# Tuning a nanobody against the flagellar brake protein YcgR

One arginine stands out on the surface of YcgR from Thauera aminoaromatica. In the starting complex, it met a phenylalanine, an aspartate and a tryptophan from a 121-residue nanobody. All structures and outcomes here were computed, and none was measured in the lab.

Target sequence: MAELSTPSPASPAPLDGGRGDELEKFTLRGARQILQLLQDLITHRGLITAHTGGGHSFMTAVLKVDEERGRVVLDPSPDPQANRRALAAPRLTCVTQLDGIRIQFPLVGLGEGQDKGRPALFAPLPAEMLRLQRREFYRLQVPLAHELSCLLKAEDLARKPVEVSARVIDIGAGGVAVVVPTGAAEFVIGGTLPACRLALPDGEPIELDLEVRNLNRQTQRNGTEQLRVGLRFAALPRAADTRIQRYIFKTERALNAKARGGL

Starting nanobody: QVQLVESGGGMVQPGGSLRLSCAASGFTFRAYAMSWVRRAPGKGPEWVSFISSVGGSEDYADSVKGRFTISRDNAKNTLYLQMNSLKPEDTALYYCARDLDLWDSGKFDIWGQGTQVTVSS

Folding the sequences together gives this model.
């Protein structure tokens, strides 16, 4: 008998540790939204990690939604002890992922029974479902061949305006990281760099305001000192956001195609 | 390509046992409910047993309850049917079938070629 490891694609740990206010904007409470999301899990055959407390969990799936009775039907565990823990738990915290979107929802009032002679677990529909899109946290490592740059409007040591052309090393929906030679400009964490220009491979540079979030000094192998500057998009127009997302999507697909197709 | 390959059939005396296996490939096995279906000589297909995708729910035709046990190993993409106390009326070609419905069985889209079980003196 093998102790099989749990699958790693879902985020099995609940996000309930004191982050409720931060998560409210991602919480669905509309009945129709909840039903649609549950139906999406059924359609895509999503596997769910159900947490029963005390560090215990089991794998399940939503088998159907009984809208008339306001219930979800869950697949029982083949482990009877897991089923007993689930039935004894005051709530079941379900965690799953659908196309990179984390989904989490509570079930209370879990019961067991049969439907058409088949064992199943039953619970009222959840009153809320958490839906977290991960695209806002993804960072693409920019291929060197793309030579992406960002023109920074900063100040030198004498507080005079200076423009610095910085190489972009990663990019996401919320910002970029760039590298500049040490001493090329003075950067202050929390400082704003207005009217910078991000050069993407296709089209005109994007004008955007950047906020300095972190600074890390680095020494390269040849002894050259450089500064890694983490920059957040302060306000990103929708057209600029669309171009950045398109660049990330196209580049990620090209890199994934190389990995699958071999050399 | 999506494939189901049954094995483990053979000849056995009444009261004997056999264990059928079904190897699945080309799809995410753990995401599907599975069934065994049999076809006796001169008869149409008869549903035998069902198991849910994660394996917590099993169901059986009345004619095999208490004698047959369905199981699955999702790590090995394999479905099993343990058949005990076999009777001559269990003689059939046994198919493993992928169930499109996670709960209300009856829509099978992929079948194997089957494995023959013969129970005779």
């Amino acid at each position: 008998m093998a102790e099989l490891s749990t699958p790693s694609p879902a985020s099995p740990a609940p996000l309930d540790g004191g982050r409720g206010d931060e998560l409210e904007k991602f919480t669905l409470r509309g009945a129709r939204q909840i039903l649609q999301l549950l139906q999406d899990l059924i359609t895509h055959r999503g596997l769910i990690t159900a947490h029963t407390g005390g560090g215990h969990s089991f794998m399940t799936a939503v088998l159907k939604v009984d809208e008339e009775r306001g219930r979800v039907v869950l697949d029982p565990s083949p482990d009877p002890q897991a089923n007993r823990r689930a039935l004894a738990a005051p709530r079941l915290t379900c965690v799953t992922q659908l196309d990179g979107i984390r989904i989490q929802f509570p079930l209370v009032g879990l019961g067991e029974g049969q439907d058409k002679g088949r064992p199943a677990l039953f619970a009222p529909l959840p009153a809320e479902m958490l839906r977290l899109q991960r695209r806002e946290f993804y960072r693409l490592q920019v291929p060197l061949a793309h030579e992406l740059s960002c023109l920074l409007k900063a100040e030198d040591l004498a507080r005079k305006p200076v423009e610095v052309s910085a190489r972009v090393i990663d990019i996401g929906a919320g910002g970029v990281a760039v590298v500049v030679p040490t001493g090329a400009a003075e950067f202050v964490i929390g400082g704003t760099l207005p009217a910078c220009r991000l050069a993407l491979p296709d089209g005109e540079p994007i004008e955007l305001d950047l906020e300095v979030r972190n600074l890390n000094r680095q020494t390269q192998r040849n002894g050259t000192e450089q500064l890694r500057v983490g920059l957040r998009f302060a306000a990103l127009p929708r057209a600029a956001d669309t171009r950045i997302q398109r660049y990330i999507f196209k580049t990620e697909r090209a890199l994934n195609a190389k990995a699958r197709g071999g050399l | 390509q999506v494939q189901l390959v049954e094995s483990g059939g053979g000849m056995v005396q009444p009261g004997g046992s056999l264990r059928l296996s079904c190897a699945a490939s080309g799809f995410t096995f753990r995401a599907y409910a599975m069934s065994w279906v049999r076809r006796a000589p001169g008869k149409g297909p008869e549903w035998v047993s069902f198991i849910s995708s994660v394996g917590g729910s099993e169901d059986y035709a009345d004619s095999v309850k208490g004698r047959f046990t369905i199981s699955r190993d999702n790590a090995k993409n394999t479905l099993y049917l343990q058949m005990n106390s076999l009777k001559p009326e269990d003689t059939a070609l046994y198919y493993c079938a992928r169930d499109l419905d996670l709960w209300d069985s009856g829509k099978f889209d992929i079948w194997g070629q089957g494995t023959q079980v013969t129970v005779s003196s």

Numbering runs sequentially along each chain, without an antibody scheme. The arginine is the target's R118. Elsewhere, the binder's CDR1 loop rested on target R45 and L47, CDR2 hydrogen-bonded to D75, and CDR3 covered I42 and L63.

## 1. G55W

The G55W change in CDR2 seemed to hurt predicted binding. The glycine had only grazed target D75 and P78, and with tryptophan the binder could not be placed reliably. The loop may need a small or flexible residue here.

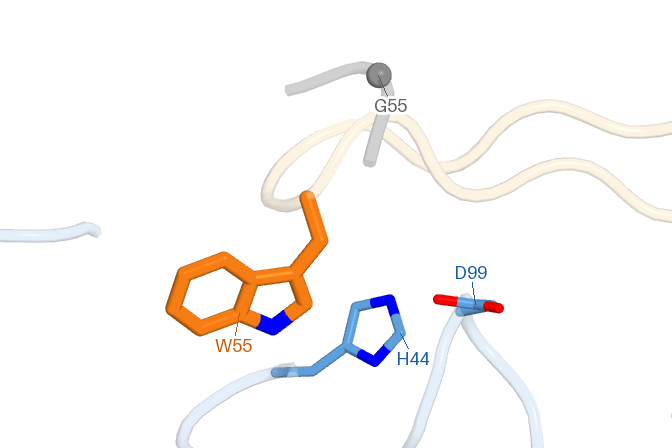
G55W near target H44 and D99, with the old binder laid onto the new pose (old side chain gray, new one orange, target residues blue). The close-ups each come from a single predicted structure, whose polar contacts are dashed; only those that persist from model to model count as bonds in the text.

## 2. V54N and W103Y

In our computational screen, V54N with W103Y was predicted to weaken binding. In CDR2, V54 had rested against target T60 and D75. In CDR3, W103 had spanned target L63, K64, D115, R118 and A120. The variant had no dependable pose, and neither mutation could be blamed separately.

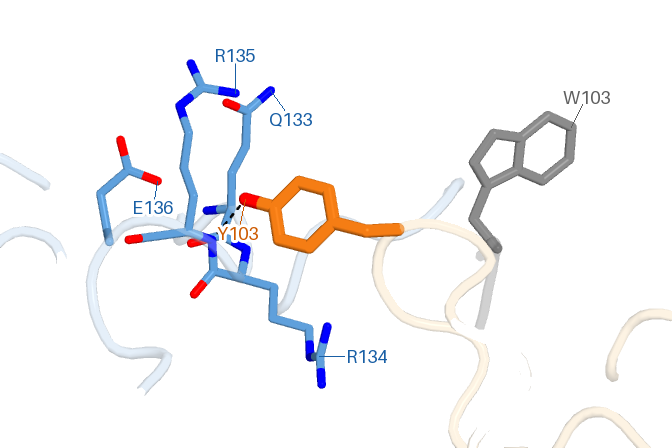
W103Y with target Q133, R134, R135 and E136, the old binder overlaid on the new pose.

## 3. S53L and S57D

With S53L and S57D in CDR2, predicted target engagement fell below the running best. S53 had brushed target A61 and D75, while S57 had hydrogen-bonded to the backbone of target P119. Added bulk or charge may have interfered, but the new pose was too uncertain to tell.

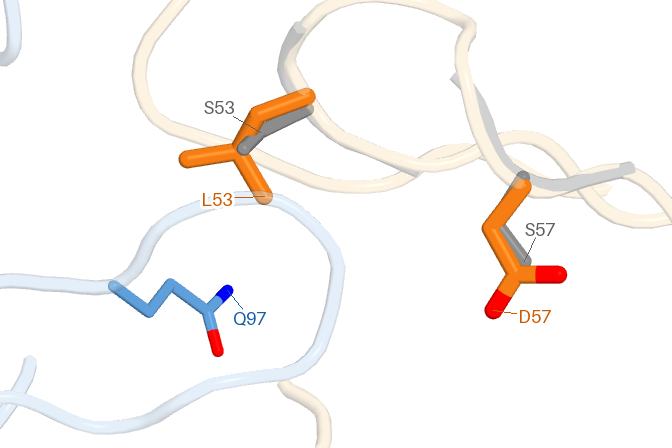
S57D and S53L with target Q97, the old binder overlaid on the new pose.

## 4. S53P and E58K

Modelled binding after S53P and E58K improved greatly, and this variant became the running best. Unlike serine, P53 packed against target L63, while K58 only skimmed target P119, as glutamate had. Binder S57 gained contact with target P76, although binder D104 came near the like-charged target D115. Proline plausibly added hydrophobic contact and stiffened CDR2, but the gain belongs to the pair.

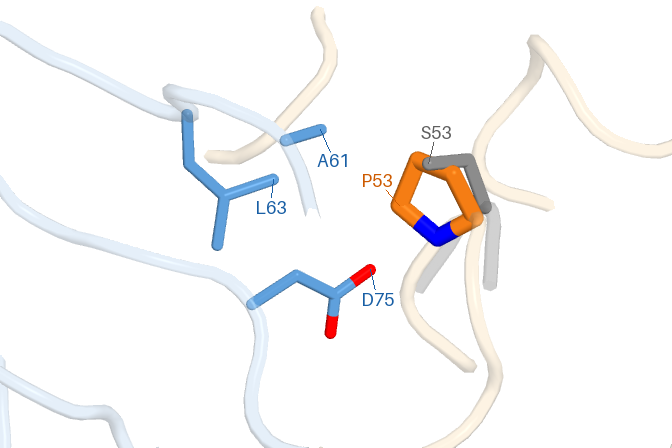
S53P with target A61, L63 and D75.

## 5. S105W

Variant S105W showed a large loss in predicted affinity. This CDR3 serine had sat at the edge of target R118, and with tryptophan no reliable pose emerged. A bulky ring probably did not fit beside the arginine.

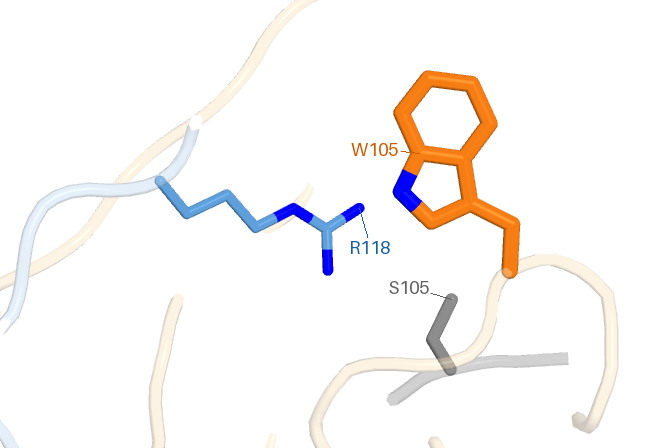
S105W with target R118.

## 6. V54M

Bearing V54M, the binder was predicted to hold the target more strongly, and the mutation was kept. Like valine, methionine lay against target M59, T60 and D75, with a backbone hydrogen bond to D75. Its longer, flexible side chain may fit that surface better, though the unchanged contacts do not explain the gain.

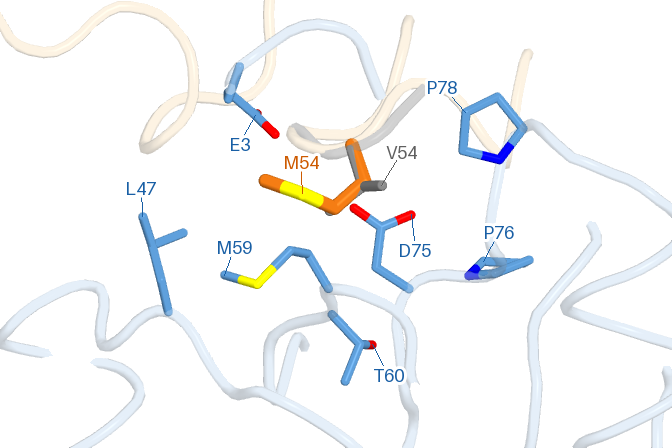
V54M with target E3, L47, M59, T60, D75, P76 and P78.

## 7. A31T

The A31T change in CDR1 seemed to do little to predicted binding. Threonine kept alanine's contact with target R45, added a backbone hydrogen bond to it and reached target L47. The extra contacts brought no clear benefit, so alanine stayed.

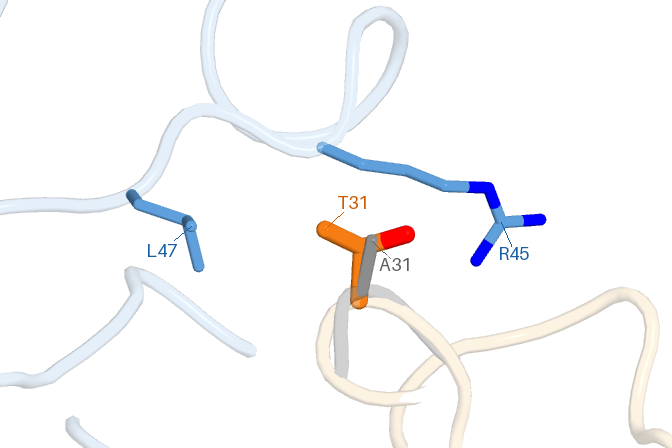
A31T with target R45 and L47.

## 8. A31D

Our calculations predicted that A31D would weaken binding. Aspartate touched target R45, as alanine had, but formed no salt bridge, while binder M54 picked up target L47. The short acidic side chain may have shed water without gaining a partner for its charge.

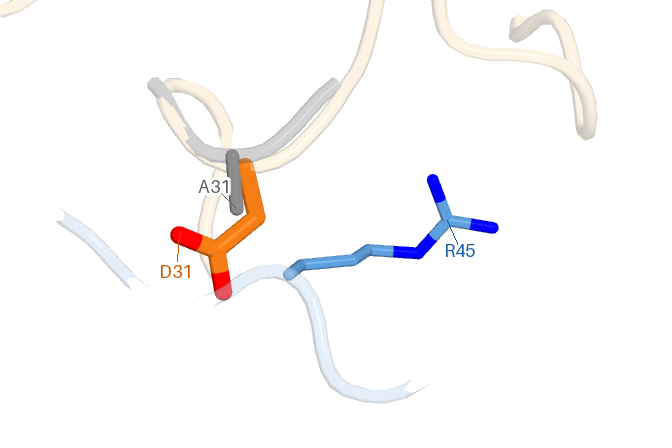
A31D with target R45.

## 9. A31E

With A31E, computed target engagement was comparable to the running best, which kept its alanine. Glutamate retained contact with target R45 and extended to L47, again without a salt bridge. Negative charge alone therefore seems not to explain aspartate's result, and the longer side chain may have accommodated it more easily.

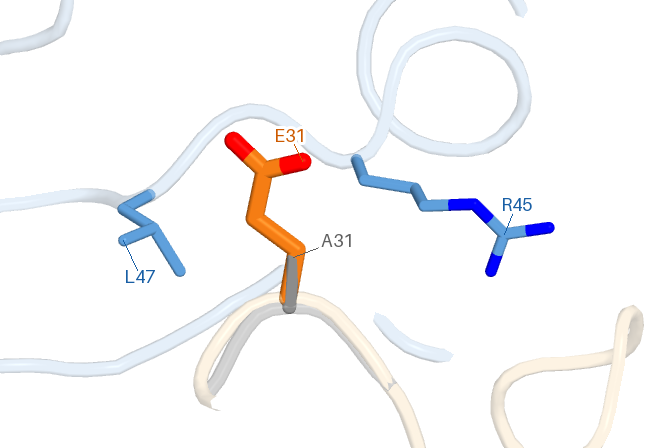
A31E with target R45 and L47.

## 10. P53G

Predicted binding deteriorated after P53G. Glycine made a backbone hydrogen bond to target D75 but gave up proline's contact with L63. Binder L102 also lost L63, and W103 lost target K64 and V73. New contacts elsewhere with target R45 and K116 did not compensate, suggesting that proline helped seat CDR3 as well as its own loop.

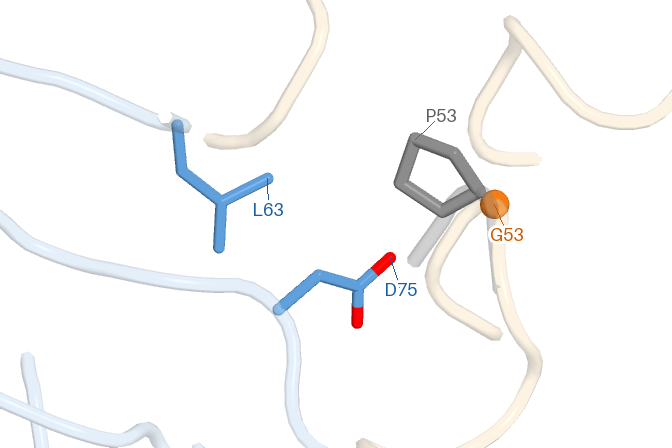
P53G with target L63 and D75.

## 11. F50Y

Variant F50Y gained predicted affinity and became the running best. Both aromatic rings at this CDR2 position lay against target R118, so the contacts leave the gain unexplained. Tyrosine's hydroxyl may better suit the arginine's polar surroundings.

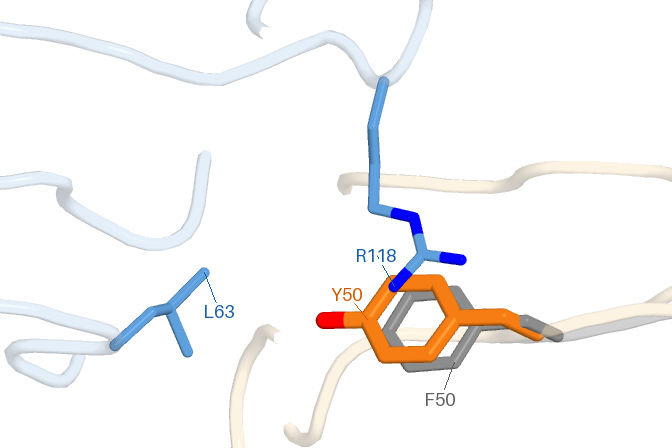
F50Y with target L63 and R118.

## 12. W103P

Carrying W103P, the binder was expected to bind far less strongly. Tryptophan had nestled among target L63, K64, V73, D115, R118 and A120, with a hydrogen bond to D115 and a backbone one to R118. Proline, small and lacking a backbone NH, held no stable contact. Binder L102 also slipped off L63, and a new salt bridge from binder D101 to R118 did not make up the loss.

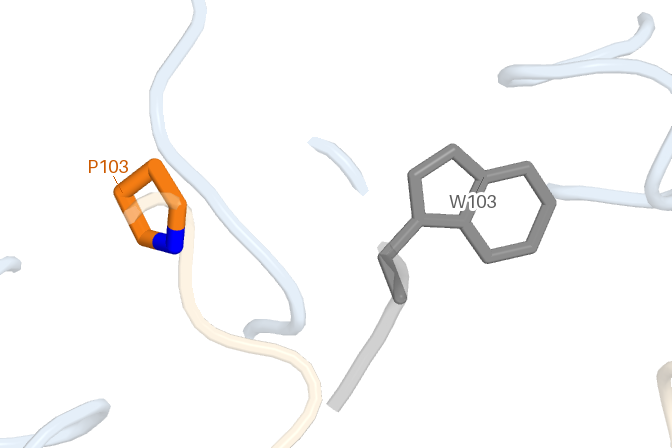
W103P, the old binder overlaid on the new pose, with no target residue close enough to draw.

## 13. W103D

The W103D change seemed to hurt predicted binding badly. Aspartate traded tryptophan's broad packing for a salt bridge with target K64, while binder D104 switched from K64 to target K116. Binder L102 lost target L63, and S105 lost a hydrogen bond to target R118. Charge pairing was apparently a poor substitute for the ring.

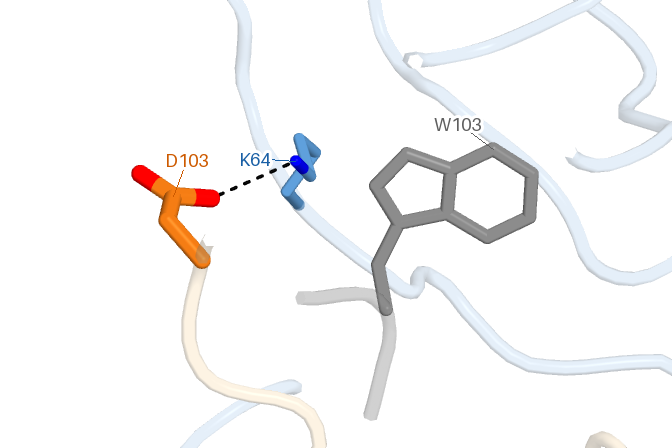
W103D with target K64, the old binder overlaid on the new pose.

## 14. W103A

In the screen, W103A was predicted to weaken binding. Alanine kept contact with target K64 and the backbone hydrogen bond to R118, but tryptophan's other contacts vanished and binder P53 left target L63. Preserving that backbone bond may explain why alanine cost less than proline or aspartate.

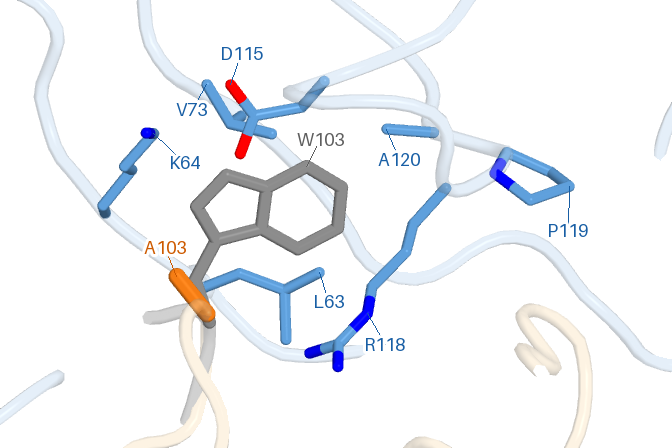
W103A with target L63, K64, V73, D115, R118, P119 and A120.

## What YcgR wants from a binder

The best design overall carried F50Y, S53P, V54M and E58K, and was predicted to bind far better than the start, with a confidently modelled interface.

Final nanobody: QVQLVESGGGMVQPGGSLRLSCAASGFTFRAYAMSWVRRAPGKGPEWVSYISPMGGSKDYADSVKGRFTISRDNAKNTLYLQMNSLKPEDTALYYCARDLDLWDSGKFDIWGQGTQVTVSS

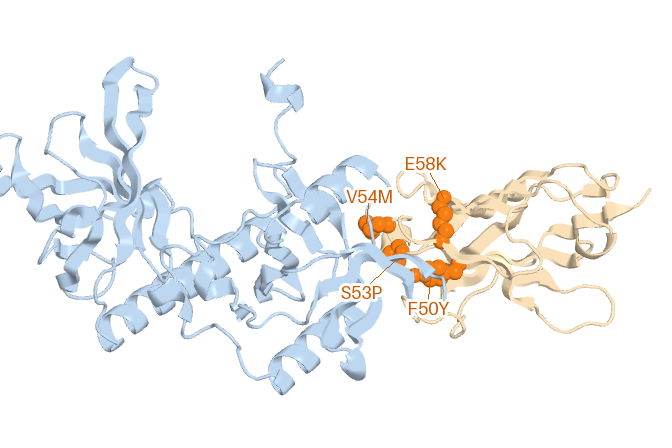
The final complex, with the target pale blue, the binder pale orange and side chains that differ from the start as orange spheres.

The predictions favor tryptophan at binder position 103, combining broad packing with hydrogen bonds, and nonpolar cover for target L63 from P53 and L102. They prefer methionine to valine at 54, and tyrosine to phenylalanine at 50, beside target R118. Polar contacts complete the modelled interface: binder S52 with target D75, S57 with P119, D59 and S105 with R118, and D104 with K64. Binder K58 was never tested alone.

Alanine suffices at position 31, where acidic residues won nothing from the nearby arginine. The predictions argue against aspartate at 31, glycine at 53, tryptophan at 55 or 105, and shrinking the side chain at 103.